Side-chain replacements in a nanobody directed at an actinomycete monooxygenase

A protein surface that mixes hydrophobic side chains, charged groups and exposed backbone poses a problem of balance: a binder must cover the nonpolar parts without stripping water from polar groups that it cannot pair. The surface here belongs to a monooxygenase from Actinomycetes, possibly one domain of it, and the binder is a 123-residue nanobody.

Target sequence: MNAAESVGPVLHATPFARKVIAAIQDENEQVTVQDEGAYIRVLSPRICRLSRVGLEAATGVNVRFPGELEVVMSSFTGAMRLTEDDAIWQLAEDPW

Starting nanobody: EVQLVESGGGLVQPGRSLTLSCAASGFSISYKNMGWYRQAPGKQRELVAAIGLMFTFYADSVKGRFTISRDNAKNSIYLQMNSLRPEDTALYYCAIGEWFSYDISGIVGVDYWGQGTQVTVSS

In silico complex, binder last:
Amino acid sequence: MNAAESVGPVLHATPFARKVIAAIQDENEQVTVQDEGAYIRVLSPRICRLSRVGLEAATGVNVRFPGELEVVMSSFTGAMRLTEDDAIWQLAEDPW
Amino acid sequence: EVQLVESGGGLVQPGRSLTLSCAASGFSISYKNMGWYRQAPGKQRELVAAIGLMFTFYADSVKGRFTISRDNAKNSIYLQMNSLRPEDTALYYCAIGEWFSYDISGIVGVDYWGQGTQVTVSS
């Protein structure tokens, strides 16, 4: 898999972030997780999806979404769209 | 119907300040990426500043002088422009889109543009 064509969040290495990673792994097929110590880079080829429902399933509790995701996300690769129901990262189109 | 209405432009002397406002109607700006672009005569439109849920972004030419902010209760964004220079002269546009990318330093696929407000910095 070409890393230049992969997208996804960069997360602080916290217990909650590990639940985020598990939810992403459930919702995407070929997820690469790169542990960089204080940060964990999550990469999916061309598109990465995370749903609030999926995250709540992984944590076992309700999640304030996207607020609690934003607390643990330090950056991201690709273009990101956040709503109250999901976060999507995908390859960026041409700039404006 | 979605509308973006810019205001606050004008003629000012170098070194002075202006505050631009962009009021949105027809939708909530919560969770949206919004930004200020500018276009000087004969030049391409360029991103000046952008704001999303977790970030602000500034063009190098305005860092330290301009500040973007968002007021969700007023469904508006603002651009505080300090220490204005003649090269800041341009038509300033408000823009909104669902996607932002650091890789291309911009809002990806702008959904709506405002009509623009003129800023002229001249002696």
């Amino acid at each position: 898999m070409n890393a230049a064509e992969s997208v996804g969040p960069v997360l602080h290495a916290t217990p909650f972030a590990r639940k985020v990673i598990a939810a992403i792994q459930d919702e995407n097929e070929q997820v690469t997780v790169q542990d960089e110590g204080a940060y964990i880079r999550v990469l999916s080829p061309r598109i990465c999806r995370l749903s609030r429902v999926g995250l709540e399933a992984a944590t076992g509790v309700n999640v304030r979404f996207p607020g609690e995701l934003e607390v643990v996300m330090s950056s991201f690769t690709g273009a990101m769209r956040l709503t109250e129901d999901d976060a999507i990262w995908q390859l960026a189109e041409d700039p404006w | 119907e979605v509308q973006l209405v810019e205001s606050g432009g004008g003629l000012v002397q170098p070194g002075r300040s202006l505050t631009l406002s962009c009021a949105a109607s027809g939708f909530s700006i919560s969770y949206k990426n919004m930004g200020w672009y500018r276009q000087a005569p004969g030049k391409q439109r360029e991103l000046v500043a952008a704001i999303g849920l977790m970030f602000t972004f500034y063009a190098d030419s305005v860092k330290g002088r301009f500040t973007i902010s968002r007021d969700n209760a007023k469904n508006s964004i603002y651009l505080q422009m300090n220490s204005l220079r003649p090269e800041d002269t341009a038509l300033y546009y408000c823009a909104i889109g669902e996607w932002f990318s650091y890789d291309i330093s911009g809002i990806v696929g702008v959904d709506y543009w405002g009509q623009g407000t003129q800023v002229t910095v001249s002696s």

All structures and binding outcomes described here are computed predictions, not measurements. Numbering runs sequentially along each chain and follows no antibody scheme. Each variant is made from and compared with the current lead, initially the starting nanobody, and every replacement is in the binder.

The replacement I107V, in CDR3, scores below the starting design. I107 only grazes target W96, and with the shorter valine the nanobody cannot be placed reliably on the target. So slight a contact does not explain the result.

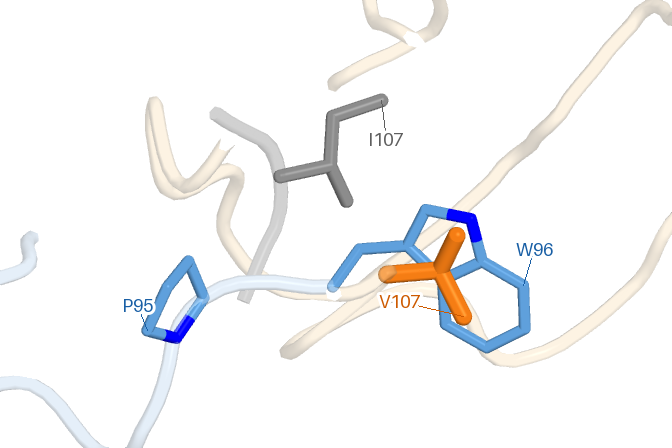
I107V near target P95 and W96, with the variant overlaid on the earlier pose, the old side chain gray, the new one orange and target residues blue. Dashes in these pictures mark polar contacts in a single prediction; the text goes by what most predictions agree on, which may be fewer bonds.

Together, Y31D in CDR1 and I104V in CDR3 are expected to reduce affinity. Y31 rests against target P66 and E84, while I104 brushes target A92, E93 and P95. The variant has no dependable binding geometry. Aspartate could be repelled by E84, but the effects of the two replacements cannot be separated.

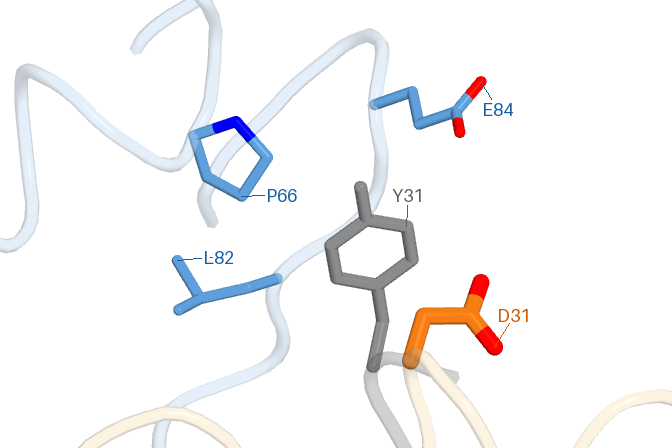
Y31D overlaid on the earlier pose, with target P66, L82 and E84.

Y31R alone comes out behind in the prediction. Arginine might in principle pair with target E84, yet no well-defined complex emerges. One inference is that the tyrosine ring suits the nonpolar face of target P66 better than a charged group does.

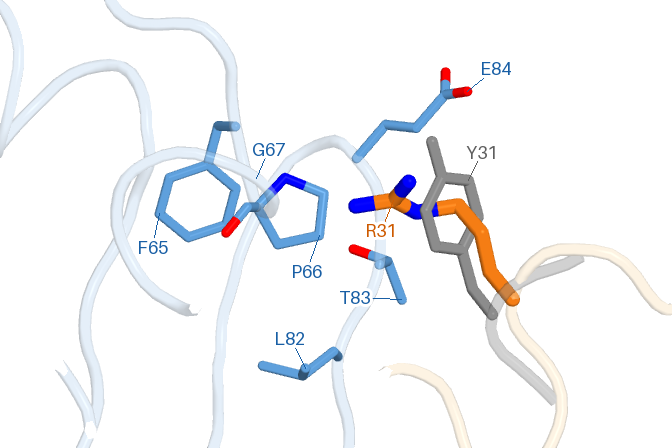
Y31R overlaid on the earlier pose, with target P66, G67, L82 and E84.

M54W, in CDR2, is inferior by the score. M54 lies against target M73, whereas the tryptophan variant's placement is uncertain. A rigid, bulky indole may fit poorly where flexible methionine can adapt.

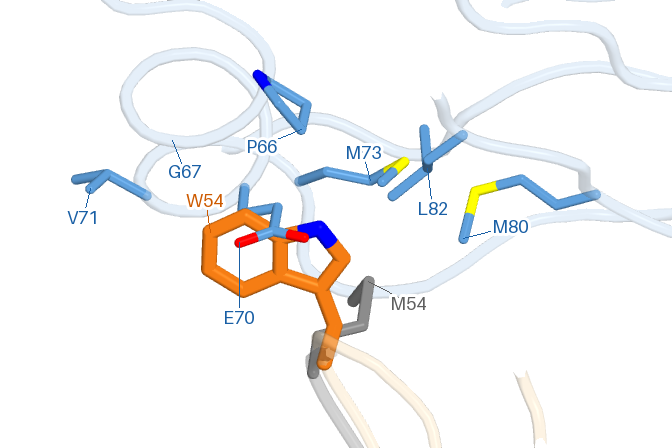
M54W overlaid on the earlier pose, with target E70, M73, M80 and L82.

The CDR3 variant W99I scores below the current lead. W99 spreads across target strand residues A79, M80, R81, I88 and Q90, and with isoleucine the binding mode is unresolved. Hydrophobicity alone seems insufficient here, as a small branched side chain cannot cover the same area.

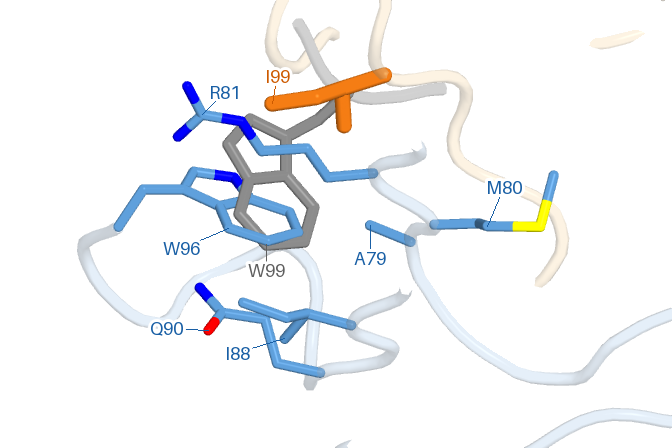
W99I with target A79, M80, R81, I88 and Q90.

V108K, also in CDR3, is expected to reduce affinity. V108 touches target E93, a plausible partner for lysine, but the variant settles into no trustworthy arrangement. A nearby opposite charge does not guarantee a gain, perhaps because both groups are already well hydrated.

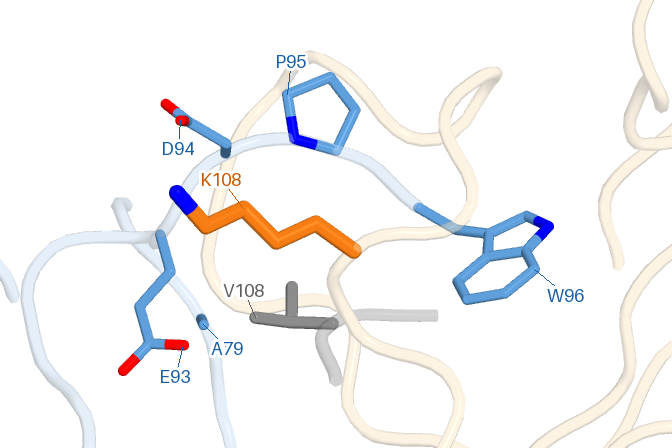
V108K overlaid on the earlier pose, with target A79, E93, D94 and W96.

G52F, in CDR2, scores far above the starting design and becomes the current lead. Glycine makes no persistent contact, whereas phenylalanine nestles against target F76, M80 and L82. Binder F55 also gains contacts with target S74, S75 and F76, although binder E98 loses its packing against target R81. The new ring probably covers a vacant hydrophobic patch and helps seat the rest of its loop.

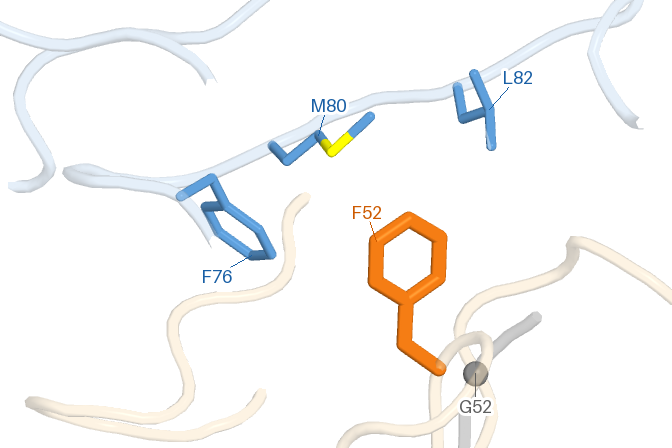
G52F with target F76, M80 and L82.

Combining M54K with W99G gives a variant inferior to the new lead by the score. K54 exchanges methionine's glancing contacts with target E70 and M73 for hydrogen bonds to their backbone. G99 merely skims target M80 and W96, giving up the broad tryptophan footprint. That loss plausibly outweighs the new bonds and the added contacts of binder F55 with target M73 and binder F100 with target F76, though this variant isolates neither replacement.

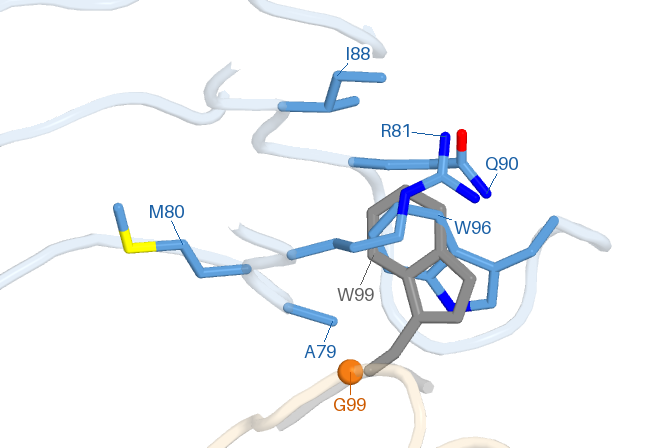
W99G with target A79, M80, R81, I88, Q90 and W96.

F52V with M54Y comes out far behind in the prediction. V52 scarcely reaches target M80 and L82 and no longer meets F76, while Y54 leans on target E70. Binder F55 gains target M73 and M80, and binder F100 gains target F76, without making up the difference. Uncovering the hydrophobic patch is a likely cause, but the tyrosine may contribute.

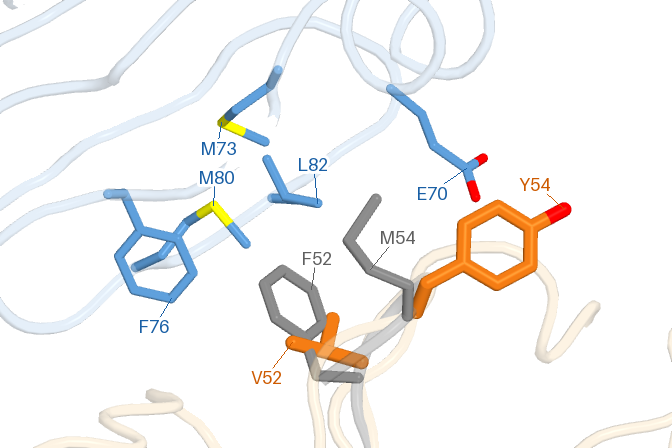
F52V and M54Y with target E70, M73, F76, M80 and L82.

The CDR3 pair Y102M and V108I is expected to enhance affinity, and both are carried forward. Y102 lies on target F76 and hydrogen-bonds to its backbone; methionine gives up that bond but contacts both S75 and F76. I108 lightly touches target A79 and A92, where valine has no lasting contact, and binder F100 now meets target F76. Better nonpolar fit may account for the gain, which belongs to the pair jointly.

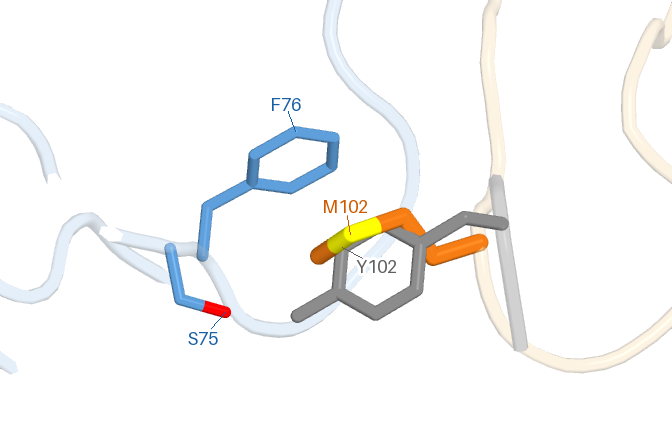
Y102M with target S75 and F76.

Y31L scores below this lead. Tyrosine here covers target P66 and G67 in a helix, while leucine keeps P66 and shifts toward T83 and E84. Binder I108 also settles against target A92. The result suggests that a flat ring suits this helical surface better than a branched aliphatic group.

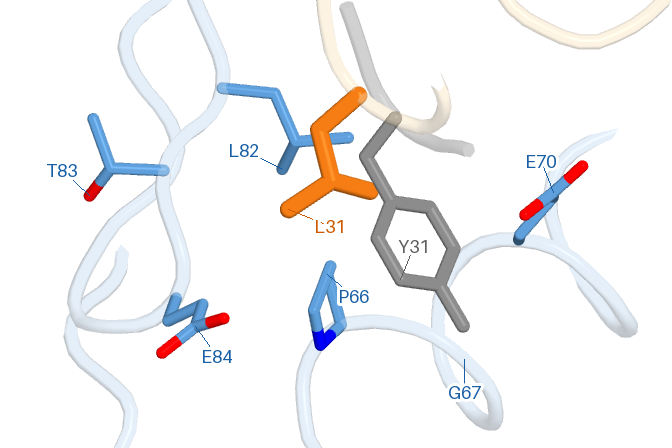
Y31L with target P66, G67, T83 and E84.

M54K alone comes out about level in the prediction and is not retained. Methionine's contact with target E70 gives way to hydrogen bonds from lysine to the backbone of target E70 and M73. These may only repay the cost of desolvating the amine. The tie also points toward W99G as the liability in the earlier pair, albeit on a different lead.

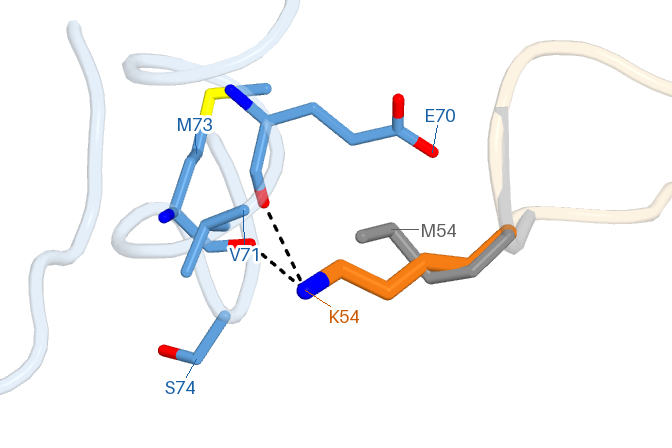
M54K with target E70, V71, M73 and S74.

I104G is superior by the score and joins the current lead. Isoleucine only brushes target D94 and P95, and glycine has no consistent partner. Elsewhere, binder I108 closes onto target A92 while binder F100 leaves target F76. Removing a little-used hydrophobic side chain may let CDR3 adopt a more comfortable shape, although the contacts alone do not establish this.

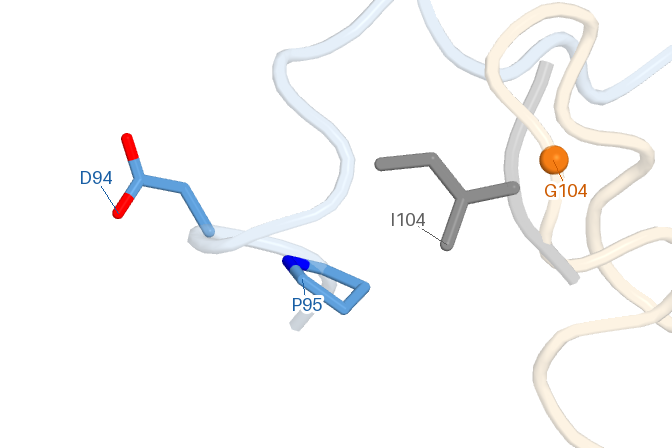
I104G with target D94 and P95.

F100N, in CDR3, is expected to reduce affinity sharply. F100 forms a main-chain hydrogen bond with the backbone of target M80, and the asparagine variant yields no credible bound structure. Asparagine has the same backbone groups, so the phenyl ring presumably helps hold the loop in position to pair with the target strand.

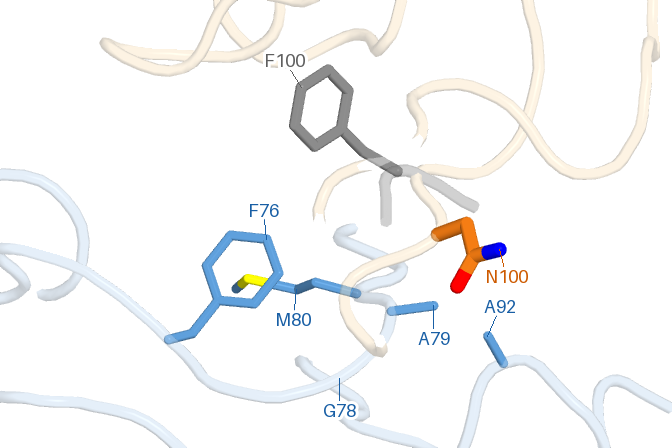
F100N overlaid on the earlier pose, with target F76, G78, A79 and M80.

The CDR2 replacement F55R scores far below the current lead. Phenylalanine lies along target S74, S75 and F76; arginine instead hydrogen-bonds to the backbone of target M73 and S74, and binder F52 loses target L82. The polar bonds appear to be a poor substitute for a ring that covers the strand and may support its aromatic neighbour.

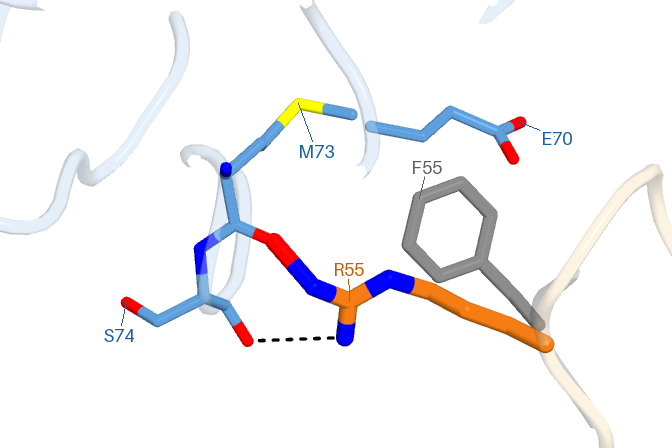
F55R with target E70, M73 and S74, with the earlier binder overlaid on the new pose.

Pairing M54K with I107L is expected to reduce affinity. Lysine again hydrogen-bonds to the backbone of target E70 and M73, which methionine only grazes, and neither side chain at 107 keeps a regular target contact. Binder Y31 moves from target G67 to E84, while binder F55 and F100 gain target M73 and F76, respectively. Since M54K alone is neutral on the previous lead, I107L may be responsible, perhaps through loop shape, but the contacts offer no clear explanation.

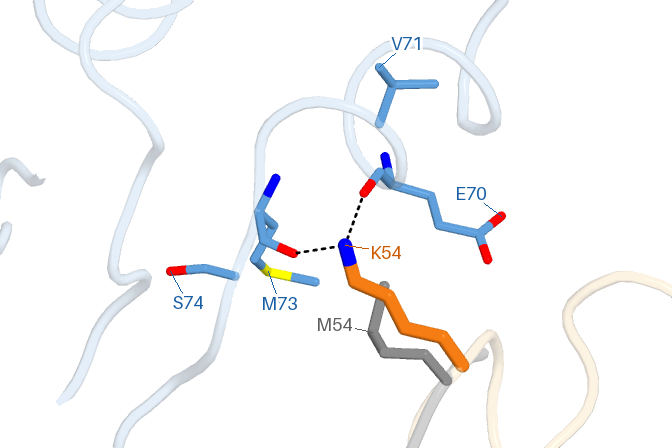
M54K with target E70, V71, M73 and S74.

With L53R, in CDR2, the design comes out far behind in the prediction. Leucine contacts target E70 and L82, whereas arginine stays on E70, adds a salt bridge to it and gives up L82. Other binder residues rearrange: F52 loses target F76, F55 trades target S74 for M73 and M80, and Y31 trades target G67 for E84. The salt bridge seems to come at the expense of the surrounding hydrophobic fit.

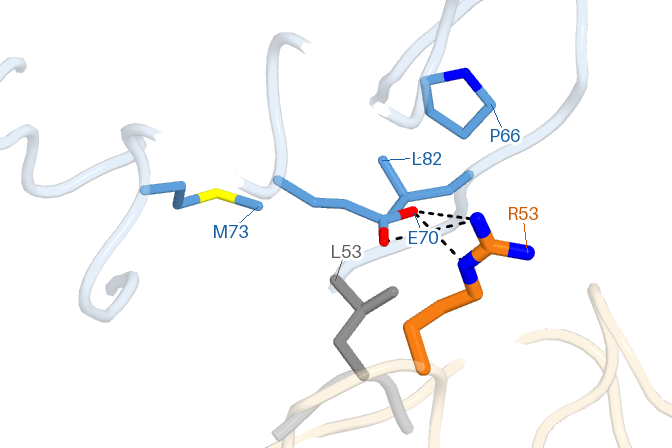
L53R with target P66, E70, M73 and L82.

W99R is inferior to the current lead by the score. Arginine keeps target A79 and reaches W96, but surrenders tryptophan's contacts with M80, R81, I88 and Q90. As with isoleucine and glycine, reduced coverage of the strands is the likely cost, and a positive charge near target R81 may add to it.

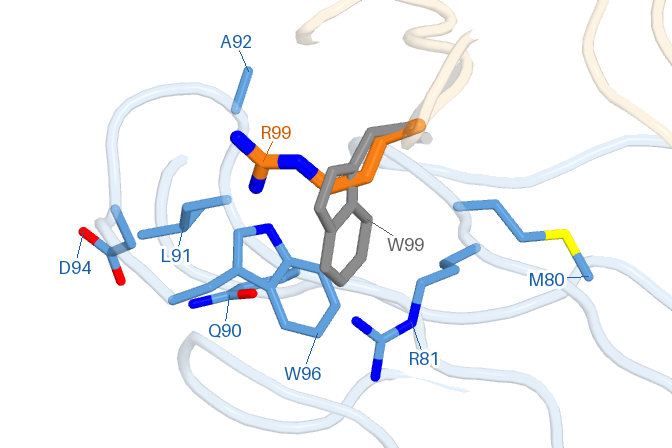
W99R with target M80, R81, Q90 and W96.

The variant carrying Y31R and M102T scores below the current lead. R31 preserves the contacts with target P66 and G67 and forms a salt bridge with E70, against which tyrosine simply rests. T102 stays on target F76 and hydrogen-bonds to its backbone, but the main-chain bond between M102 and target G78 is lost. Either replacement could be responsible, although the result agrees with the earlier setbacks on removing the ring at 31.

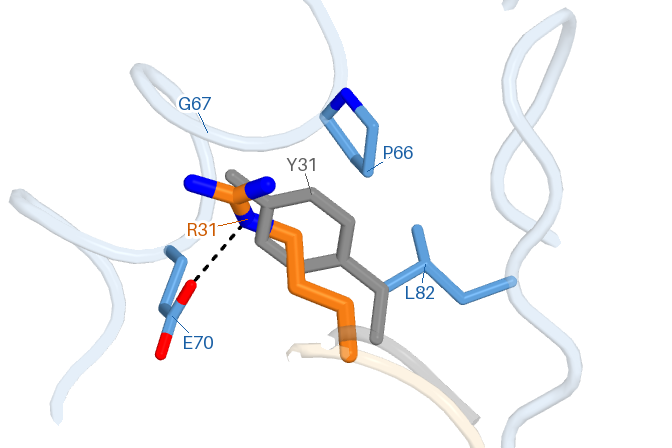
Y31R with target P66, G67, E70 and L82.

The best design overall carries G52F, Y102M, I104G and V108I. It scores far above the starting nanobody, and its interface is predicted with confidence.

Final nanobody: EVQLVESGGGLVQPGRSLTLSCAASGFSISYKNMGWYRQAPGKQRELVAAIFLMFTFYADSVKGRFTISRDNAKNSIYLQMNSLRPEDTALYYCAIGEWFSMDGSGIIGVDYWGQGTQVTVSS

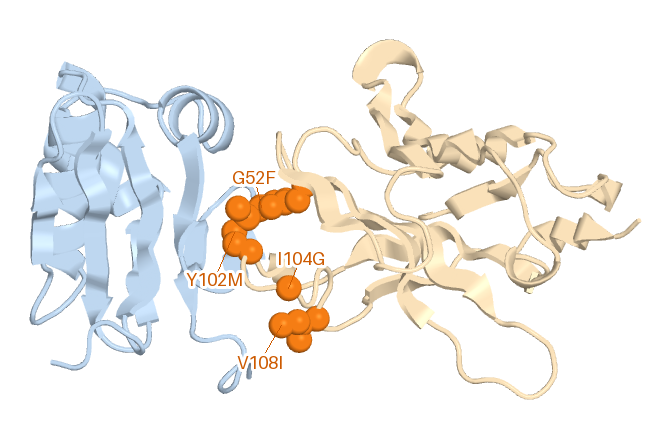
The whole final complex, with the target pale blue, the binder pale orange and the side chains that differ from the start shown as orange spheres.

The predictions favor a binder that covers the target's strands with aromatic and other nonpolar side chains. In CDR2, this means phenylalanine at 52 on the patch formed by target F76, M80 and L82, leucine at 53 against target E70 and L82, and phenylalanine at 55 along target S74 to F76. In CDR3, the broad ring of W99 spans target A79, M80, R81, I88 and Q90, while F100 pairs with the backbone of target M80 and appears to need its hydrophobic side chain.

Around this core, binder Y31 covers the target helix at P66, G67 and E70. Binder E98 forms a salt bridge with target R81 and binder S101 touches target A79, though neither is tested by replacement. Methionine at 102 and isoleucine at 108 are favored as a pair, meeting target F76 and A92, and glycine is preferred to isoleucine at the peripheral position 104. Position 54 accepts flexible methionine or lysine, and isoleucine is best kept at 107 despite its lack of a lasting contact.

The predictions disfavor shrinking the central aromatic residues, placing a bulky ring at 54, and exchanging nonpolar coverage for charge. Arginine at binder positions 31, 53 and 55 gains a salt bridge or hydrogen bonds in the modelled complexes, yet every such variant comes out behind, so a new polar contact should be weighed against the fit it displaces.